The starting design is an antibody Fv, with a heavy chain (HC) and a light chain (LC), set against a sensory rhodopsin transducer from Thermaceae. Its structures and binding effects, however plausible, are all computed and not measured.

Target: MAETSTKSGAQTWFVPDGYLPARGPEGTYVGHDCVCLLNTTSQEARIWLDIYFEDQDPVEGLEVRLLPKRCLHLRMDKPEMLGGFEMPREVPYALRVRSSVPIVVQYSRLDVTQANMAFLSVMGFPQDEG

Starting design: VH: QVQLQESGPGLVAPSQSLSITCTVSGFSLTNFWLNWVRQPPGKGLEWLGMISGEGRTNYNSALKSRLSISKDNSKSQVFLKMNSLHTDDTARYYCARTQNMGLKYWGQGTTVTVSS VL: DIVLTQSPASLSASVGETVTITCRASGNVDDKVAWYQQKQGKSPQLLVYYGYFLADGVPSRFSGSGSGTQYSLKINSLQPDDFGSYYCQHTDDKPYTFGGGTKLEIK

Predicted structure:
Amino acid sequence: MAETSTKSGAQTWFVPDGYLPARGPEGTYVGHDCVCLLNTTSQEARIWLDIYFEDQDPVEGLEVRLLPKRCLHLRMDKPEMLGGFEMPREVPYALRVRSSVPIVVQYSRLDVTQANMAFLSVMGFPQDEG
Amino acid sequence: QVQLQESGPGLVAPSQSLSITCTVSGFSLTNFWLNWVRQPPGKGLEWLGMISGEGRTNYNSALKSRLSISKDNSKSQVFLKMNSLHTDDTARYYCARTQNMGLKYWGQGTTVTVSS
Amino acid sequence: DIVLTQSPASLSASVGETVTITCRASGNVDDKVAWYQQKQGKSPQLLVYYGYFLADGVPSRFSGSGSGTQYSLKINSLQPDDFGSYYCQHTDDKPYTFGGGTKLEIK
Repeated sequence: MAETSTKSGAQTWFVPDGYLPARGPEGTYVGHDCVCLLNTTSQEARIWLDIYFEDQDPVEGLEVRLLPKRCLHLRMDKPEMLGGFEMPREVPYALRVRSSVPIVVQYSRLDVTQANMAFLSVMGFPQDEG
Repeated sequence: QVQLQESGPGLVAPSQSLSITCTVSGFSLTNFWLNWVRQPPGKGLEWLGMISGEGRTNYNSALKSRLSISKDNSKSQVFLKMNSLHTDDTARYYCARTQNMGLKYWGQGTTVTVSS
Repeated sequence: DIVLTQSPASLSASVGETVTITCRASGNVDDKVAWYQQKQGKSPQLLVYYGYFLADGVPSRFSGSGSGTQYSLKINSLQPDDFGSYYCQHTDDKPYTFGGGTKLEIK
């Protein structure tokens, strides 16, 4: 009997429109963005973030661990979640997310610089294997 | 290319202050943590402290009353100052940059001798 | 502060042997352990981060393992170039303390 493999997600994803907003006014909410990662497999995911900028060289190979059958909401405003990298605020960037196993990637941003606030959420763009 | 280079006084008298400069290139000091580590002759590594991209500092608990770390982002320089030197402070002093919660990039180090 | 107890303090071994160096933390460091190699007269070089990931360019005969408070660095098939000192470090909570070191000498 031939074994079948089941794929949930992809091993490479892109988020072309990254932006860590300013903190905003004092209050309950703080401006931030988030990369949401889902590992549905039975294997630990080694995940690498490659950060691309408009006018500086990329920062590649920021590594994140994600246990089997877990999610992680990676706050881009928290350097300890990025291995000590500090994402600049108000600077456009893009992400390539690489993983040792198939994962699912979502991006979100909360901008609280104005009273009406703005929130977006978008799925990452998965790379086909072929 | 990421590069770090320390420069310091070489020889310093006891009770005086030590100042060492780490000059970096290939990255912005606003994006990464910078650490200071020392190594006395024939002995192990000792973490002295760090400065974050935003400028927050943390120090070795035993030494913090004598240590100060600062930086000038525009000059790509990080500074270590240590007061009230003793001969036990004789060591090679390194600066190092954190990546993935490890010290991935190191300077060559600079030797400081504390002697009368 | 987390104290790292590294053992052995010194170790002699022959080319081709396998050695293991251990690092015990006084509290849980949640796999935030790094290992460094330092050859005489040189700066330390990162070997392992997050407990078991190899840094770029590190040969696969090196491996890190462990969890909680107990961590190990294993070197398979020792080569002459592996001579030197080895240090563990935790990076969970500040201060980011080092272990006392292990001097590896080739017989």

Numbering is sequential along each chain, and residues not marked HC or LC belong to the target. The Fv straddles a strand, Val59 to Arg65, and a loop, Gly83 to Pro88. CDR-H3 hydrogen-bonds to the backbone of both, CDR-H1 and CDR-H2 converge on Glu86, and the LC covers Arg46, Glu63 and Arg65. This is the initial working design, and each variant is built on and compared with the working design of the moment.

The first variant has methionine in place of HC Asn100 and isoleucine in place of HC Met101. The asparagine hydrogen-bonds to the backbone of Gly61 and Glu63 and lies against Leu62, and both residues make main-chain hydrogen bonds with Gly83. Against the target, this is a probable large impairment. No reliable pose emerges, perhaps because methionine cannot reproduce the amide's hydrogen bonds, though the branched isoleucine may also disturb the loop.

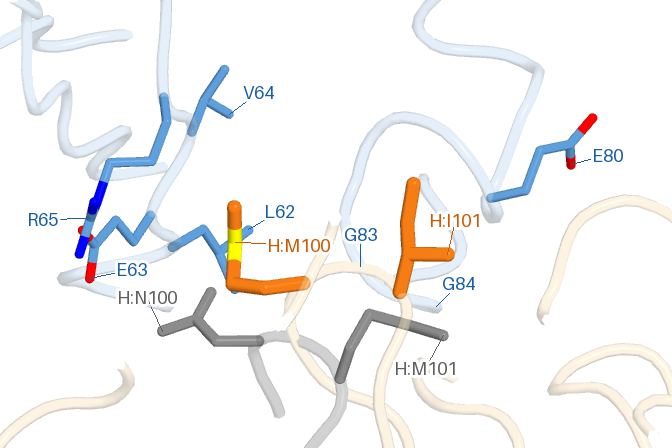
Methionine at HC 100 and isoleucine at HC 101 near Leu62, Glu63 and Gly83, with old side chains gray, new ones orange and target residues blue. Dashes in these pictures mark polar contacts in a single prediction; the description keeps to bonds found in a majority of the models.

The next has leucine in place of HC Phe32, tyrosine in place of HC Asn100 and serine in place of LC Phe53. HC Phe32 rests on Val59 and Phe85, HC Asn100 bridges strand and loop, and LC Phe53 covers Arg46, Glu63 and Arg65. The result is predicted to be a far poorer binder than the working design. Its placement is uncertain, and the loss of either ring or of the amide could be responsible.

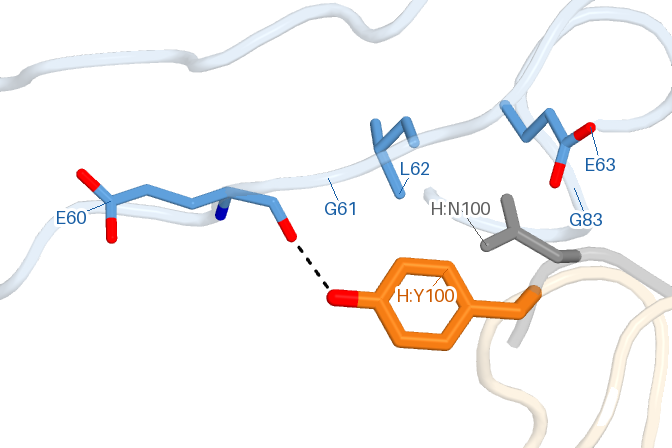
Tyrosine at HC 100 near Gly61, Leu62, Glu63 and Gly83.

Proline in place of HC Gly53 comes with aspartate in place of HC Glu54 and asparagine in place of LC Tyr50. Both HC residues offer backbone hydrogen bonds to Glu86, and the tyrosine touches Glu63. This variant is expected to bind much less strongly. It has no dependable pose. Proline lacks a backbone NH to donate to a carboxylate, which may contribute.

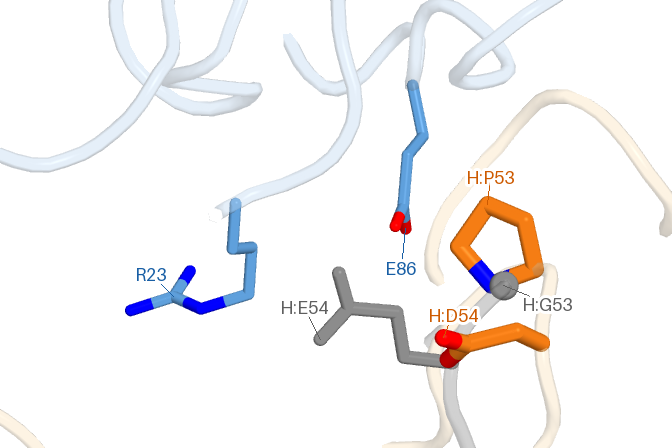
Proline at HC 53 and aspartate at HC 54, with Arg23 and Glu86.

Another variant has arginine in place of HC Glu54, aspartate in place of HC Asn100 and asparagine in place of LC Asp30. HC Glu54 bonds to Glu86 despite their like charges, HC Asn100 holds the strand backbone, and LC Asp30 makes no lasting contact. A large impairment is probable, and the docking is unresolved. Aspartate keeps asparagine's shape but loses its side-chain donor and brings negative charge near Glu63, which could outweigh any benefit from the arginine.

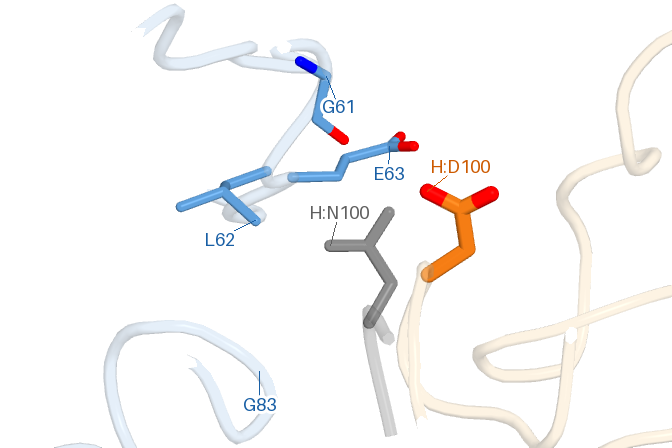
Aspartate at HC 100 near Gly61, Glu63 and Gly83, with the variant laid onto the earlier design's pose.

Leucine in place of HC Asn31 is paired with aspartate in place of LC Tyr52. The asparagine touches Phe85 and hydrogen-bonds to the Glu86 backbone, while the tyrosine lies against Arg65. This is predicted to be a better binder, and it becomes the working design. The leucine keeps the Phe85 contact and the main-chain bond to Glu86 and reaches Pro88. The aspartate forms a salt bridge with Arg65, despite the nearby Glu44. The LC Tyr50 backbone also bonds to Arg65, while HC Gln99 leaves Leu62. Either nonpolar packing or charge pairing could explain the gain.

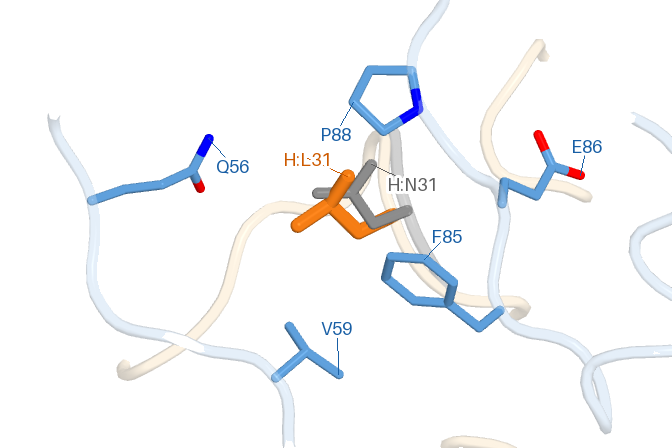
Leucine at HC 31 near Phe85, Glu86 and Pro88.

Next come asparagine in place of LC Tyr50, whose backbone bonds to Arg65, and valine in place of LC Phe53, which spans Arg46, Glu63 and Arg65. The variant is predicted to bind less strongly. The asparagine only grazes Arg65, the valine retains Arg65 alone, and the salt bridge from LC Asp31 to that arginine disappears. Smaller side chains seem to leave this stretch of the target poorly covered.

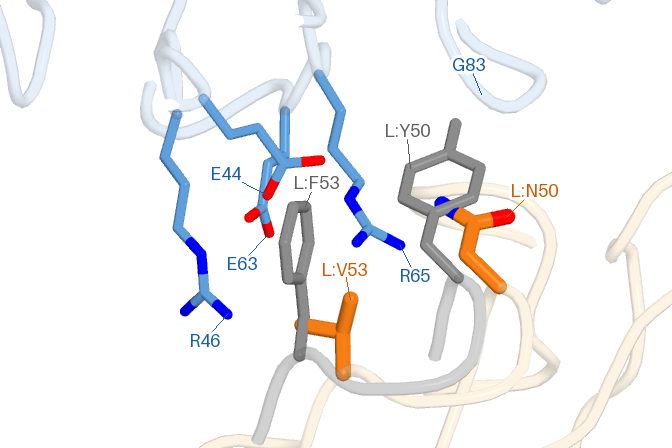
Valine at LC 53 and asparagine at LC 50 near Arg46, Glu63 and Arg65.

Tyrosine in place of HC Gly53, a backbone partner of Glu86, accompanies glutamate in place of LC Phe53, the ring over Arg46, Glu63 and Arg65. The probable effect is a severe impairment, with no trustworthy pose. Glutamate might suit the arginines, but it also faces Glu63 and gives up the ring's packing. The loss of glycine may matter as much.

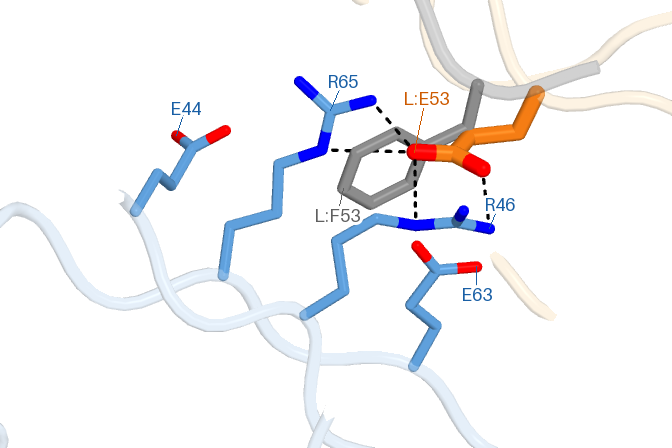
Glutamate at LC 53 with Glu44, Arg46, Glu63 and Arg65.

A further variant has threonine in place of HC Ser52, which scarcely meets Glu86, and leucine in place of LC Phe53, on the same Arg46, Glu63 and Arg65 patch. It is likely on par with the working design, which is retained. The threonine stays marginal and the leucine keeps the ring's partners, suggesting that nonpolar reach matters more here than aromaticity. The LC Asp31 salt bridge is lost without evident cost.

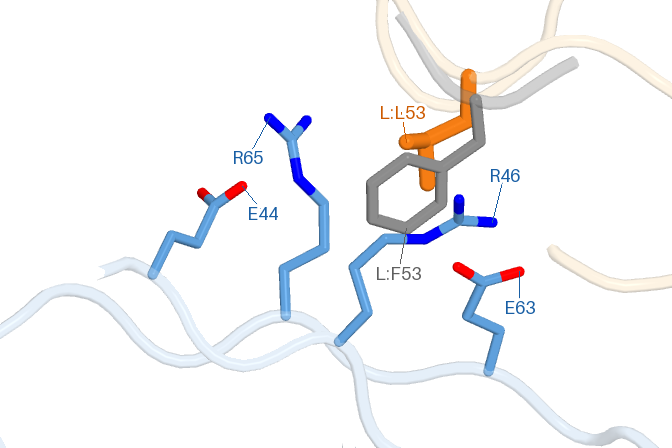
Leucine at LC 53 near Arg46, Glu63 and Arg65.

Isoleucine in place of HC Gly53 is combined with glutamate in place of LC Asp31. The original residues hold Glu86 by a backbone bond and Arg65 by a salt bridge, respectively. This variant is expected to bind far less strongly, and its pose is undetermined. Since glutamate preserves the charge, suspicion falls more on the isoleucine, which restricts the backbone as glycine does not.

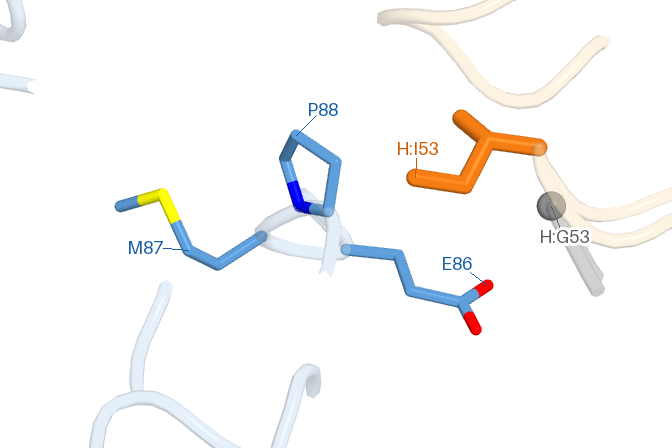
Isoleucine at HC 53 beside Glu86, Met87 and Pro88.

The following variant has glutamine in place of HC Leu31, tyrosine in place of HC Ser52 and methionine in place of LC Lys94. The leucine contacts Phe85, Glu86 and Pro88, whereas the serine merely brushes Glu86 and the lysine Glu80. This is a probable improvement and is adopted as the working design. Glutamine keeps the leucine's contacts and adds a hydrogen bond to Gln56. The tyrosine remains peripheral and the methionine makes no stable contact. HC Gln99 regains Leu62, and HC Glu54 no longer crowds the charge of Glu86. Glutamine's polar tip is a plausible contributor, though its effect is not isolated.

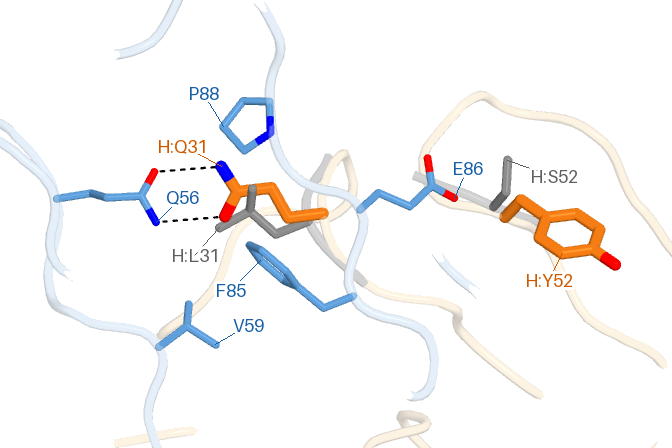
Glutamine at HC 31 and tyrosine at HC 52, with Gln56, Phe85, Glu86 and Pro88.

Tyrosine in place of HC Ser28 comes with glycine in place of LC Asp30. Neither original residue touches the target consistently. The result is expected to be a better binder and is carried forward as the working design. The tyrosine settles against Gln56, while the glycine stays out of contact. A longer side chain appears to extend the edge of the interface, although an indirect effect of the glycine is possible.

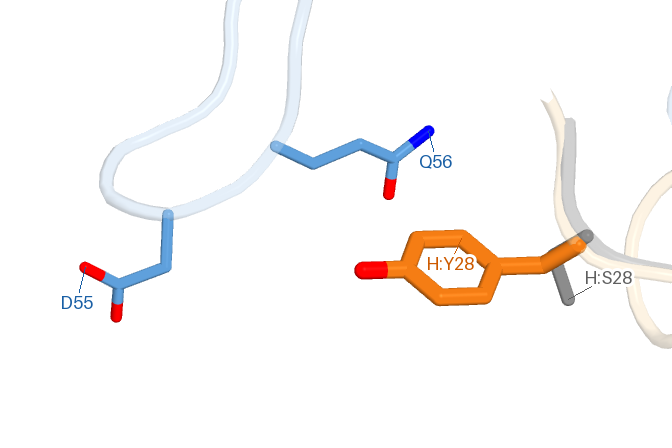
Tyrosine at HC 28 near Asp55 and Gln56.

Histidine in place of HC Phe32, which rests on Val59 and Phe85, is paired with leucine in place of HC Gly53, which bonds to Glu86. The variant is predicted to bind much less strongly. No settled pose is found. A more polar ring may suit the hydrophobic patch badly, and leucine may distort CDR-H2.

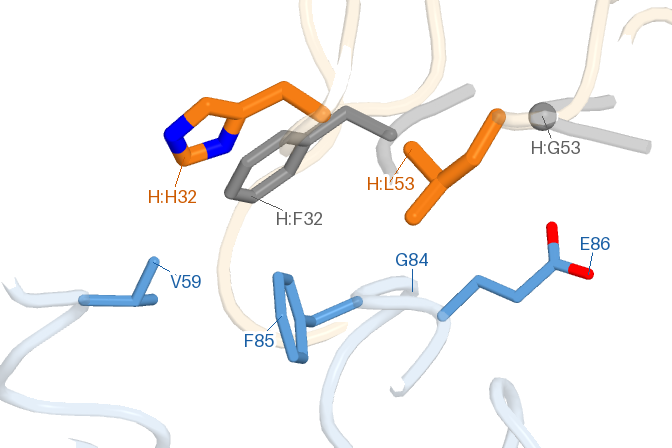
Histidine at HC 32 and leucine at HC 53, with Val59, Phe85 and Glu86.

Another variant has proline in place of HC Thr30, phenylalanine in place of HC Gly53 and asparagine in place of LC Asp52. The threonine skims Glu86, the glycine bonds to it, and the aspartate pairs with Arg65. This is a probable impairment. The proline stays marginal, and the phenylalanine keeps the backbone bond and leans on Glu86, so a large residue can fit here. However, HC Glu54 loses its bond to Glu86, HC Tyr28 leaves Gln56, and the asparagine offers Arg65 only a neutral hydrogen bond. Any of these losses could contribute.

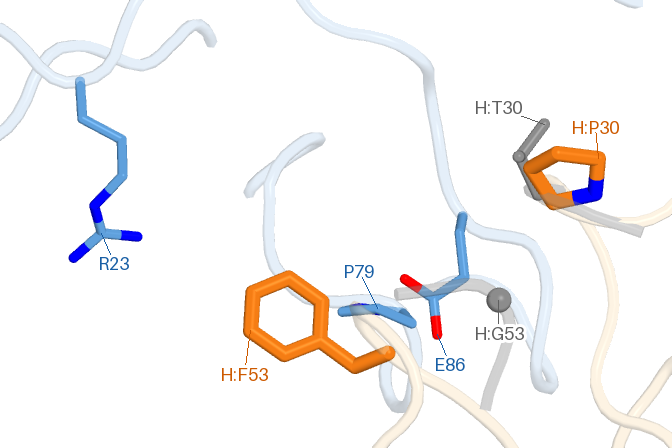
Phenylalanine at HC 53 and proline at HC 30 near Pro79 and Glu86, with the old binder laid onto the new pose.

Serine in place of HC Gly53, the backbone partner of Glu86, accompanies tyrosine in place of LC Leu54, at the fringe of Arg46. This is modelled as a poorer binder than the working design. The tyrosine remains at the fringe. The serine hydrogen-bonds to Glu86, but HC Trp33 and HC Glu54 lose their bonds to it, and the like charges draw close again. Even a small side chain seems to upset the arrangement around this glutamate.

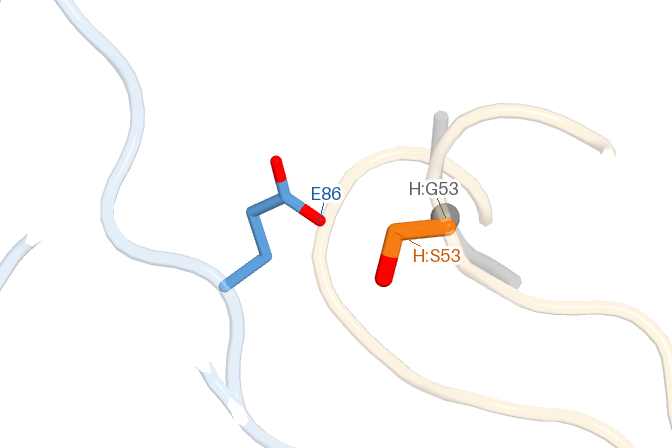
Serine at HC 53 beside Glu86.

Next are serine in place of HC Thr30 and glutamine in place of HC Tyr52, where both original residues only graze Glu86. This variant is expected to bind about as strongly and is not adopted. The new residues are equally peripheral, LC Tyr50 touches Glu63, and HC Glu54 nears the charge of Glu86. The tyrosine at HC 52 thus appears dispensable.

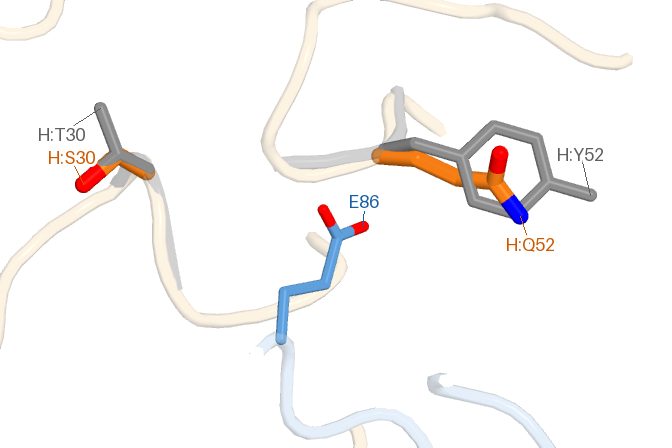
Serine at HC 30 and glutamine at HC 52 near Glu86.

Asparagine in place of HC Tyr28, which lies on Gln56, comes with lysine in place of HC Asn100, which links Gly61, Glu63 and Gly83. A large impairment is probable, and the complex has no credible pose. Earlier designs dock without the tyrosine, so lysine is the likelier cause. Its charge complements Glu63, but the site seems to need a short amide matched to the strand backbone.

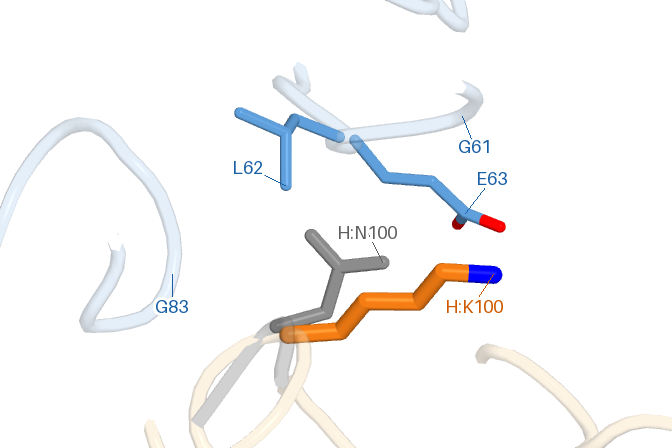
Lysine at HC 100 near Gly61, Leu62, Glu63 and Gly83.

Proline in place of HC Tyr28 is combined with leucine in place of both HC Gln31 and LC Phe53. The tyrosine and glutamine engage Gln56, and the phenylalanine covers Arg46, Glu63 and Arg65. The result is predicted to be a poorer binder. The proline hardly reaches Gln56, and HC Leu31 keeps Phe85, Glu86 and Pro88 but cannot bond to Gln56. LC Leu53 keeps the ring's contacts and was tolerated earlier, so the weakened hold on Gln56 is the more plausible explanation.

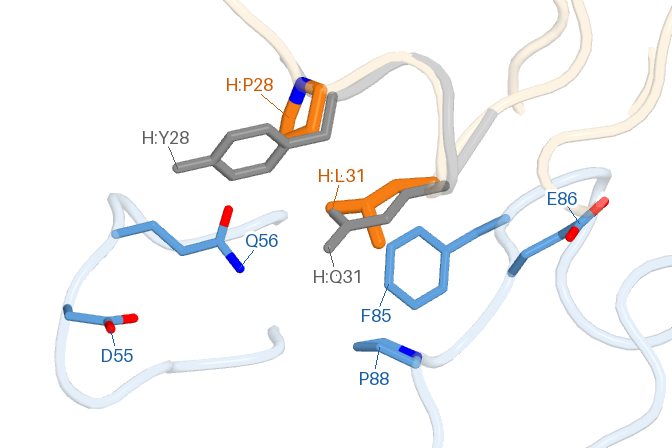
Leucine at HC 31 and proline at HC 28, with Gln56, Phe85, Glu86 and Pro88.

The best design overall is the working design, which differs from the start at HC Tyr28, HC Gln31, HC Tyr52, LC Gly30, LC Asp52 and LC Met94. Its interface is modelled with confidence, and it is predicted to bind far better than the start.

Final design: VH: QVQLQESGPGLVAPSQSLSITCTVSGFYLTQFWLNWVRQPPGKGLEWLGMIYGEGRTNYNSALKSRLSISKDNSKSQVFLKMNSLHTDDTARYYCARTQNMGLKYWGQGTTVTVSS VL: DIVLTQSPASLSASVGETVTITCRASGNVGDKVAWYQQKQGKSPQLLVYYGDFLADGVPSRFSGSGSGTQYSLKINSLQPDDFGSYYCQHTDDMPYTFGGGTKLEIK

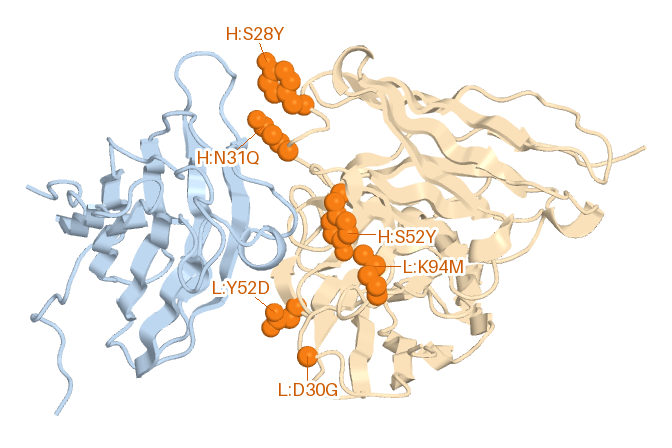
The final complex, with the target pale blue, the binder pale orange and side chains that differ from the start as orange spheres.

The predictions favor a conserved core with additions at its edges, although every substitution is tested in combination. At the core, they favor asparagine at HC 100 for the strand backbone, its own main chain and that of HC Met101 against Gly83, and phenylalanine at HC 32 over Val59 and Phe85. Glu86 is best served by glycine at HC 53, with hydrogen bonds from HC Trp33 and the HC Glu54 backbone. At one edge, the favored residues are tyrosine at HC 28 and glutamine at HC 31, both reaching Gln56. At the other, they are aspartate at LC 52 for Arg65, tyrosine at LC 50, and phenylalanine or leucine at LC 53. The changes to avoid are replacing HC Asn100 or HC Gly53, placing a small or charged residue at LC 53, and giving up the contacts with Gln56.